# Editing a nanobody against a stress-response A/B barrel protein

The starting design is a nanobody that rests its CDR2 and CDR3 loops, along with a little framework, against a stress-response A/B barrel domain-containing protein from Chloroflexota.

Target sequence: MDAYHLVRVWQLKPGCTGAELEELMASGYLEMQRWIPGVKHIALVRVGGDGRGRYVLTTTFASYEAYSHWRQVEEEAADYWERYAAIIMQWEQVCSLLEEYAGETVVEVDFGDDVAS

Starting nanobody: EVQLVESGGGLVQPGGSLRLSCAASGFTLSDYIMSWVRQAPGKGLEWIGRINGNNVPLYNPSLKSLVTISRDNSKNTLYLQMNSLRAEDTATYYCARGDDPGGGFLFGFLENYDYWGQGTTVTVSS

This is the structural model for those sequences.
Amino acid sequence: MDAYHLVRVWQLKPGCTGAELEELMASGYLEMQRWIPGVKHIALVRVGGDGRGRYVLTTTFASYEAYSHWRQVEEEAADYWERYAAIIMQWEQVCSLLEEYAGETVVEVDFGDDVAS
Amino acid sequence: EVQLVESGGGLVQPGGSLRLSCAASGFTLSDYIMSWVRQAPGKGLEWIGRINGNNVPLYNPSLKSLVTISRDNSKNTLYLQMNSLRAEDTATYYCARGDDPGGGFLFGFLENYDYWGQGTTVTVSS
Repeated sequence: MDAYHLVRVWQLKPGCTGAELEELMASGYLEMQRWIPGVKHIALVRVGGDGRGRYVLTTTFASYEAYSHWRQVEEEAADYWERYAAIIMQWEQVCSLLEEYAGETVVEVDFGDDVAS
Repeated sequence: EVQLVESGGGLVQPGGSLRLSCAASGFTLSDYIMSWVRQAPGKGLEWIGRINGNNVPLYNPSLKSLVTISRDNSKNTLYLQMNSLRAEDTATYYCARGDDPGGGFLFGFLENYDYWGQGTTVTVSS
């Protein structure tokens, strides 16, 4: 129950494609997150239906302390910024942050491989 | 009424230094992310850097060695110190106010900034 999550909703900018964002995620953004210790899981979800053009990025941390440290590094560490500035600036050219939520797991169930196919 | 007023621009020789000021009214600087942005003649806007509510600056890597952003909360004033100025630094310089959307990324594109000053012009020429 100690896992902590950051959820960000991203909106593609006019004239930009989901493929551009997905490529930045796969080739650059993941490396950025591995540079900062404490990240356990990342998922980028392409929203369908009426939410088309939006993405939900979920980052899971081992603890609130890991999240808090990660946040400070991402927001304030000059060497992190200098190393990844090009990727960060490209991300901001493709999409905008609409919403951000952070919180702990309160209920979690893993059904494993028994889901119907 | 929210206002941002830049000052301190002018003519400076190459290699010189200049400090720009941005006087804020109608809000408290430390509650927001504040940026400096410039526009050279005939060019697009170029983000210089920002300072957050914890007084932590981040800079455009291409300009980092030339600039320092600071804030005086008692005067509600943002500063941009520029050193070793070159002809290519000739531009109109703006300060801008942004909400903190979380996540540290939102400084390259200017739609995230809701209030802008009128700008102050710096000319670097011999």

The structures and binding outcomes here are all predictions, with no laboratory measurements behind them. Residues are numbered sequentially along each chain, not by an antibody scheme.

CDR2 faces an acidic stretch of the target, with the binder's Asn52 and Asn54 hydrogen-bonding to target Glu76. Nearby, binder Trp47 and Leu58 lie against target Trp81. In CDR3, Phe105 meets the target's hydrophobic Trp10, Tyr29, Met32 and Ile88, while the loop's backbone hydrogen-bonds to target Glu92. Each variant is made from, and compared with, the best design so far, called the template.

## 1. What happens with histidine in place of Val56 and arginine in place of Phe105?

The variant is predicted to bind worse. In the template, Val56 leans on target Glu76 and Phe105 occupies a hydrophobic patch. A charged arginine may suit that patch poorly, but the variant has no reliable modelled pose, and either edit could be responsible.

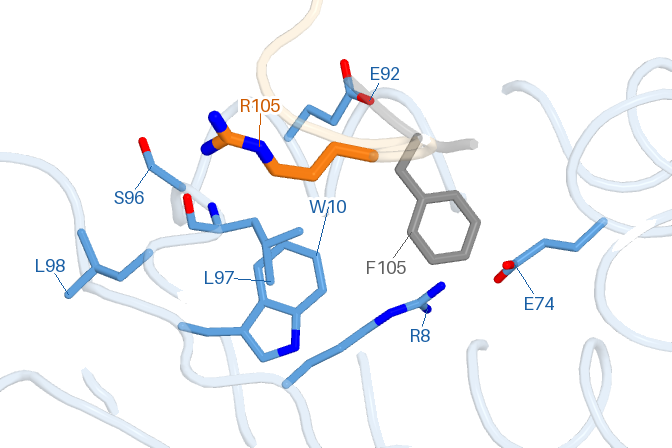
Arginine in place of Phe105, overlaid on the earlier pose near target Trp10, Glu74 and Glu92, with the old side chain gray, the new one orange and target residues blue. Dashes in these pictures mark polar contacts in a single prediction; the text goes by what most predictions agree on, which may be fewer bonds.

## 2. How about histidine in place of Leu58 and arginine in place of Phe107?

This pair is expected to hurt. Leu58 normally touches target Trp81, and Phe107 touches target Ile88. Making both side chains more polar plausibly weakens those hydrophobic contacts, though where the replacements sit is uncertain.

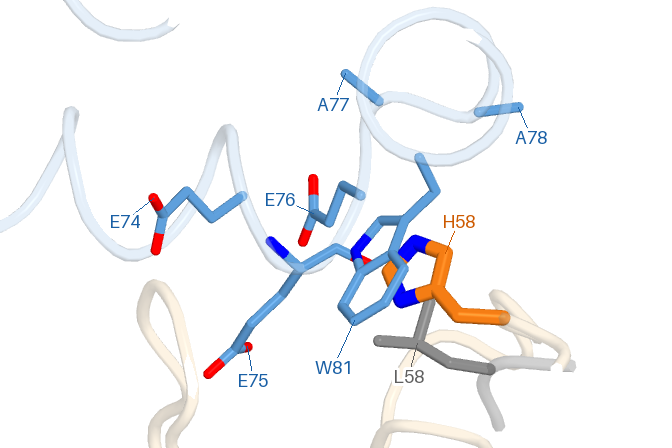
Histidine in place of Leu58, near target Glu75, Glu76 and Trp81.

## 3. What does threonine in place of Leu106 do?

The edit is predicted to be damaging. Leu106 rests against target Leu97 and bonds through its backbone to target Glu92. In this template, the smaller, more polar threonine may give up the Leu97 contact without compensation, but no dependable pose confirms that.

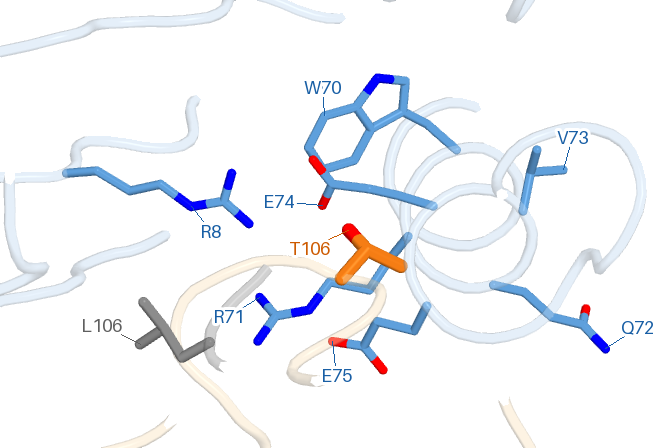
Threonine in place of Leu106, overlaid on the earlier pose near target Arg8, Glu74 and Glu75.

## 4. What comes of methionine in place of Phe107 and aspartate in place of Glu111?

This variant is predicted to bind better, and it becomes the template. Phe107 touched target Ile88 and made a backbone hydrogen bond to Glu92, whereas Met107 lies against target Trp10. Glu111 formed a salt bridge with target Lys13, whereas Asp111 hydrogen-bonds to target Ser96.

Flexible methionine often fits well against aromatic rings, and aspartate readily accepts a bond from serine, so either could contribute. Elsewhere, binder Lys64 stops packing against target Glu82, and binder Asp100 is no longer close to target Glu75, which may ease a repulsion.

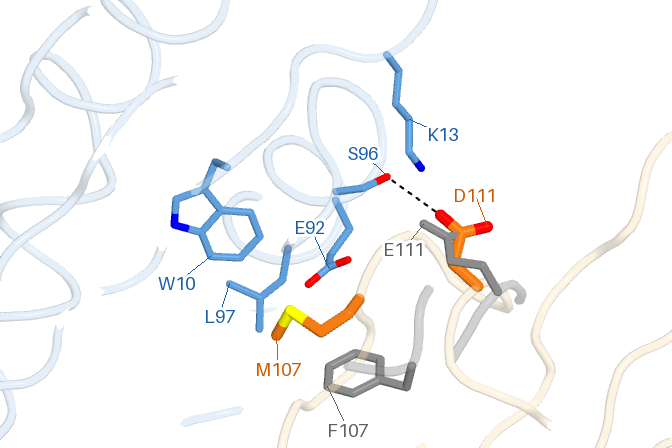
Methionine in place of Phe107 and aspartate in place of Glu111, with the old binder overlaid on the new pose near target Trp10, Lys13 and Ser96.

## 5. What about serine in place of Asn52 and asparagine in place of Leu58?

Together they are expected to hurt badly. Asn52 only grazes target Glu75 and Glu76 in this template, while Leu58 lies on target Trp81. Losing hydrophobic cover for that ring is one possible cause, although the variant cannot be placed with confidence.

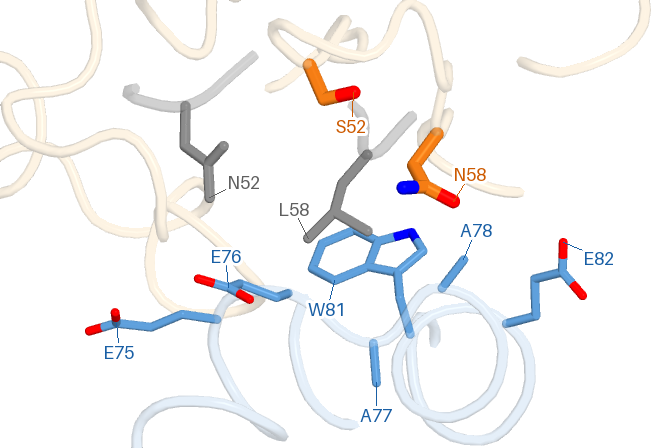
Serine in place of Asn52 and asparagine in place of Leu58, near target Glu75, Glu76 and Trp81.

## 6. How does threonine in place of Arg50 fare?

Predicted binding gets worse. Arg50 hydrogen-bonds to the backbone of target Glu75 and brings positive charge to an acidic region. No clear pose emerges, but short, neutral threonine probably cannot do either job.

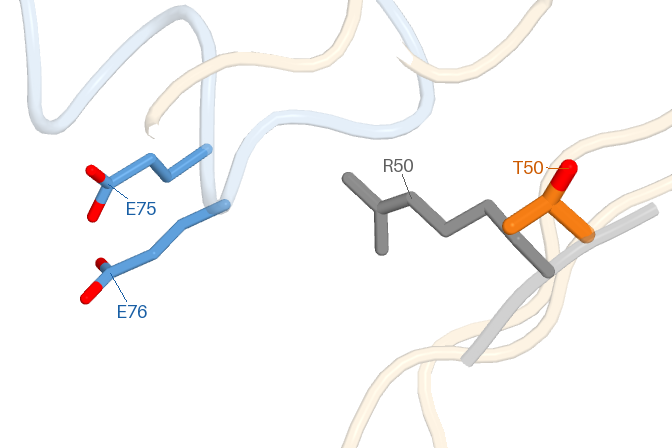
Threonine in place of Arg50, near target Glu75 and Glu76.

## 7. What follows from isoleucine in place of Val56 and tyrosine in place of Leu58?

The variant is predicted to bind far worse. Both edits enlarge side chains already in contact, Val56 with target Glu76 and Leu58 with target Trp81. Added branched or rigid bulk might crowd the surface, though this remains a guess without a trustworthy pose.

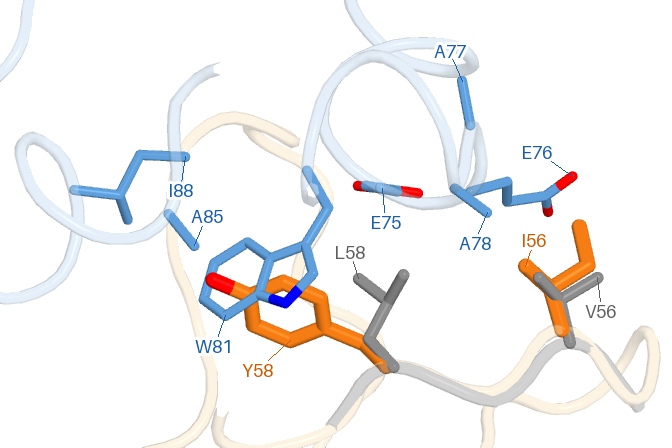
Isoleucine in place of Val56 and tyrosine in place of Leu58, overlaid on the earlier pose near target Glu76 and Trp81.

## 8. And histidine in place of Asn52, with isoleucine in place of Tyr59?

The combination is predicted to be severely damaging. Asn52 makes only glancing contact, and Tyr59 bonds to target Trp81 through its backbone, which isoleucine could also do. These contacts do not explain the loss, and the variant's placement is unresolved.

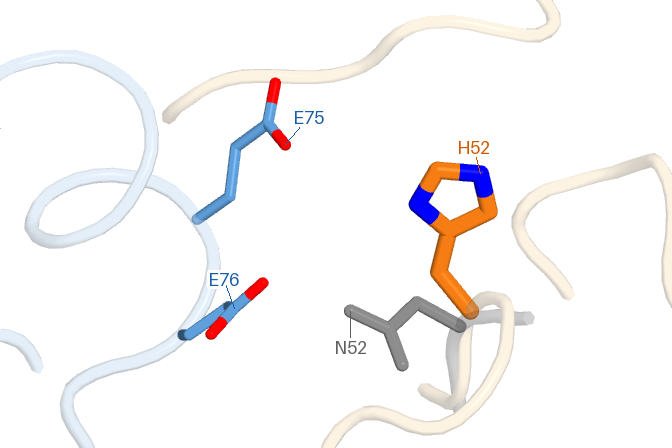
Histidine in place of Asn52, near target Glu75 and Glu76.

## 9. What is the effect of glutamine in place of Asn52 and valine in place of Leu106?

These edits are expected to hurt. Asn52 sits at the edge of target Glu75 and Glu76, and Leu106 now rests on target Trp81. Both replacements keep the chemistry but change the length, suggesting that reach matters, although neither can be located reliably.

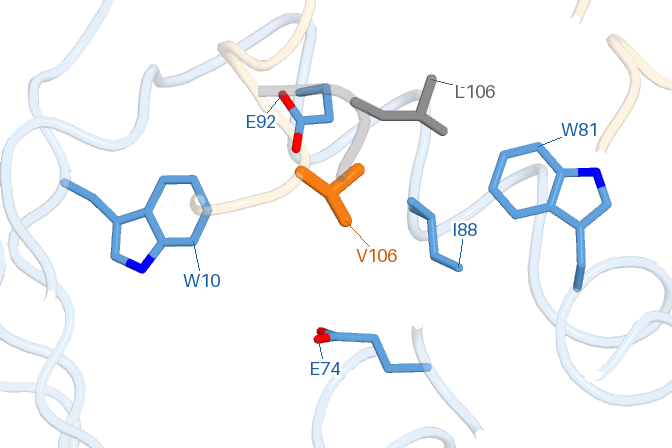
Valine in place of Leu106, overlaid on the earlier pose near target Trp10, Trp81 and Ile88.

## 10. What happens with arginine in place of Leu58?

This variant is predicted to bind far better and takes over as the template. Arg58 keeps leucine's contact with target Trp81, adds one with Glu75 and hydrogen-bonds to the backbone of Glu74. Binder Trp47 also gains contact with target Met89, while binder Lys64 loses its salt bridge to target Glu82.

Because the edit stands alone, the credit is clear. Arginine seems to suit a spot where aromatic and acidic surfaces meet: its long side chain can lie along a ring while its positive tip donates hydrogen bonds.

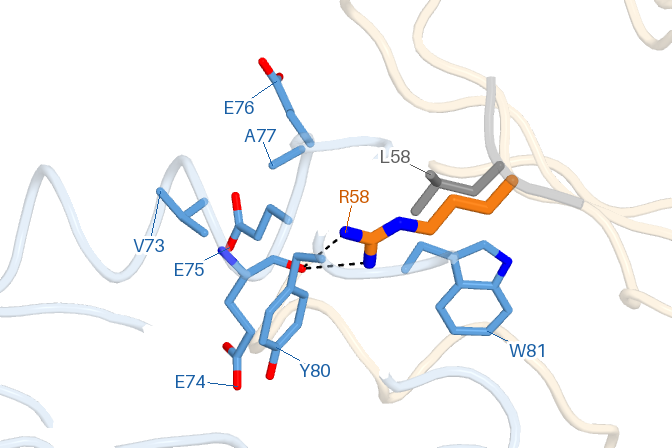
Arginine in place of Leu58, near target Glu74, Glu75 and Trp81.

## 11. How do tyrosine in place of Asn52 and histidine in place of Phe109 fare?

They are predicted to be very damaging. In the template, Asn52 hydrogen-bonds to target Glu76, and Phe109 presses against target Met89 and Glu92. Bulky tyrosine could disrupt the bond and polar histidine could weaken the packing, but there is no convincing pose to check.

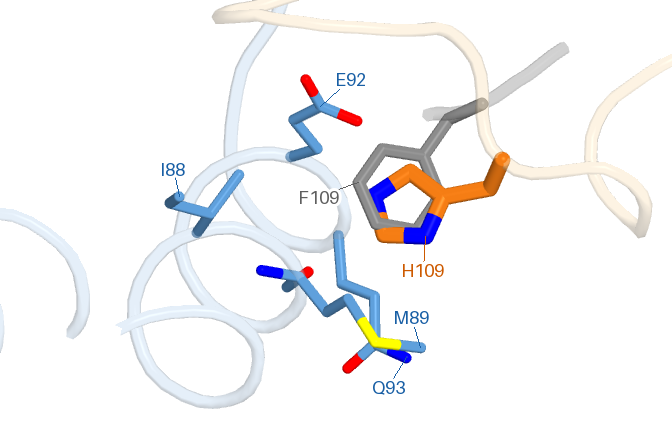
Histidine in place of Phe109, near target Ile88, Met89 and Glu92.

## 12. What does glutamine in place of Gly108 do?

It is predicted to be tolerated, with binding about the same, so the template keeps glycine. Gly108 makes a backbone hydrogen bond to target Glu92, whereas Gln108 merely brushes that residue, Trp10 and the strand from Cys95 to Leu97. New contacts from binder Arg58 to target Glu76, and from binder Phe109 to target Ile88, may offset the lost bond.

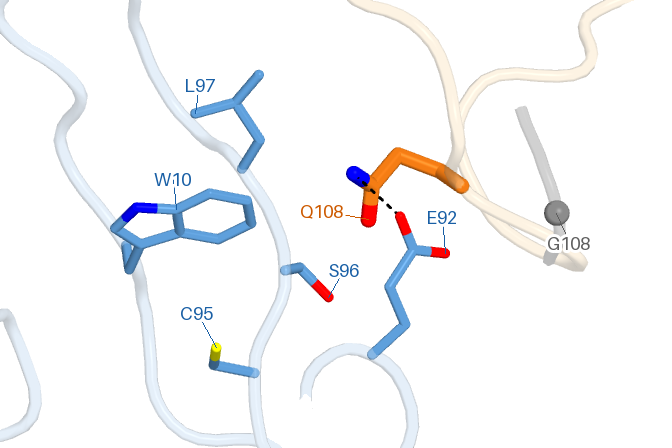
Glutamine in place of Gly108, with the old binder overlaid on the new pose near target Trp10, Glu92 and Leu97.

## 13. What about tyrosine in place of Asn54 and asparagine in place of Met107?

The variant is predicted to bind worse. Asn54's hydrogen bond to target Glu76 gives way to a faint tyrosine contact, and binder Asn52 loses its bond to Glu76 too. Position 107 only skims the target before and after. The lost bonds are therefore the likelier cause, though the edits are not tested separately.

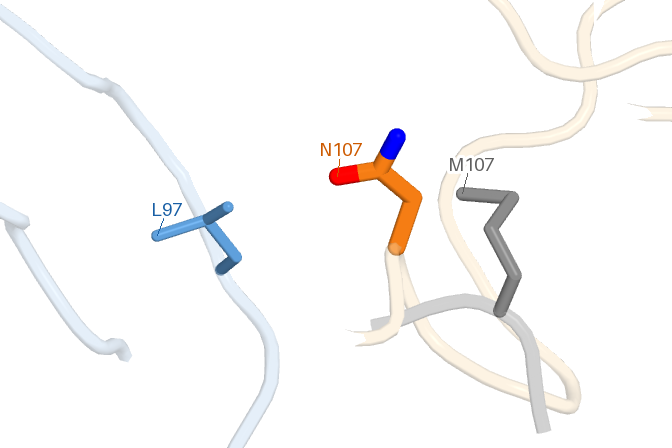
Asparagine in place of Met107, near target Leu97.

## 14. What comes of threonine in place of both Pro57 and Leu106?

The pair is predicted to be advantageous, and both edits enter the template. Position 57 has no lasting target contact either way. Leu106 had only grazed target Glu92, but Thr106 settles against target Glu74 and Glu75. Binder Arg58 gains contact with target Glu76, and binder Met107 with target Arg8 and Trp10.

The same edit at 106 is expected to hurt in variant 3. Leucine may have less to lose in this template, or replacing proline may let CDR2 adjust, so neither threonine can claim the gain alone.

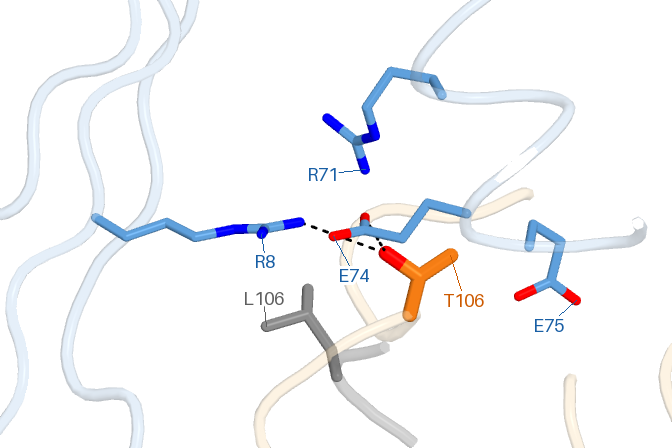
Threonine in place of Leu106, with the old binder overlaid on the new pose near target Arg8, Glu74 and Glu75.

## 15. How about tyrosine in place of Arg50 and histidine in place of Phe109?

Predicted binding is far worse. Arg50 now hardly reaches target Glu75, while Phe109 nestles among target Trp81, Ile88, Met89 and Glu92. The variant has no reliable pose. Both variants with His109 suffer large predicted losses, which points toward the phenylalanine, but each carries another edit.

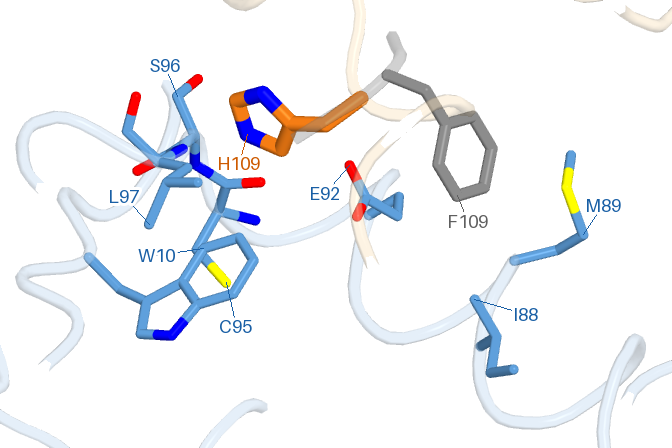
Histidine in place of Phe109, overlaid on the earlier pose near target Ile88, Met89 and Glu92.

## What does this target want from a binder?

The best design is variant 14, carrying Thr57, Arg58, Thr106, Met107 and Asp111. It is predicted to bind far better than the start, with moderate confidence in the modelled interface.

Final nanobody: EVQLVESGGGLVQPGGSLRLSCAASGFTLSDYIMSWVRQAPGKGLEWIGRINGNNVTRYNPSLKSLVTISRDNSKNTLYLQMNSLRAEDTATYYCARGDDPGGGFTMGFLDNYDYWGQGTTVTVSS

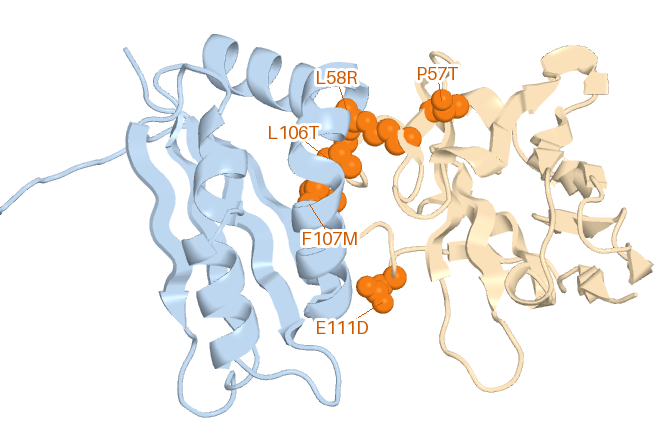
The whole final complex, with the target pale blue, the binder pale orange and side chains that differ from the start as orange spheres.

In CDR2, the predictions favor hydrogen-bond donors facing the target's acidic run from Glu74 to Glu76. Arginine at binder position 58 has the clearest support, spanning that run and target Trp81. Compact asparagines at 52 and 54 supply further bonds, and Arg50 is favored over threonine.

In CDR3, they favor a hydrophobic ring at 109 against target Trp81, Ile88 and Met89, with backbone bonds from binder 108 and 109 to target Glu92. Flexible Met107 meets target Trp10, short acidic Asp111 meets target Lys13 and Ser96, and small polar Thr106 meets the acidic run, although all three arrive in paired edits.

The predictions argue against arginine at 105 or 107, histidine at 109, replacing Asn52 and adding rings to CDR2, with the caution that this evidence also comes from pairs. They also favor judging each edit in its current setting, since threonine at 106 appears in both a predicted loss and a predicted gain.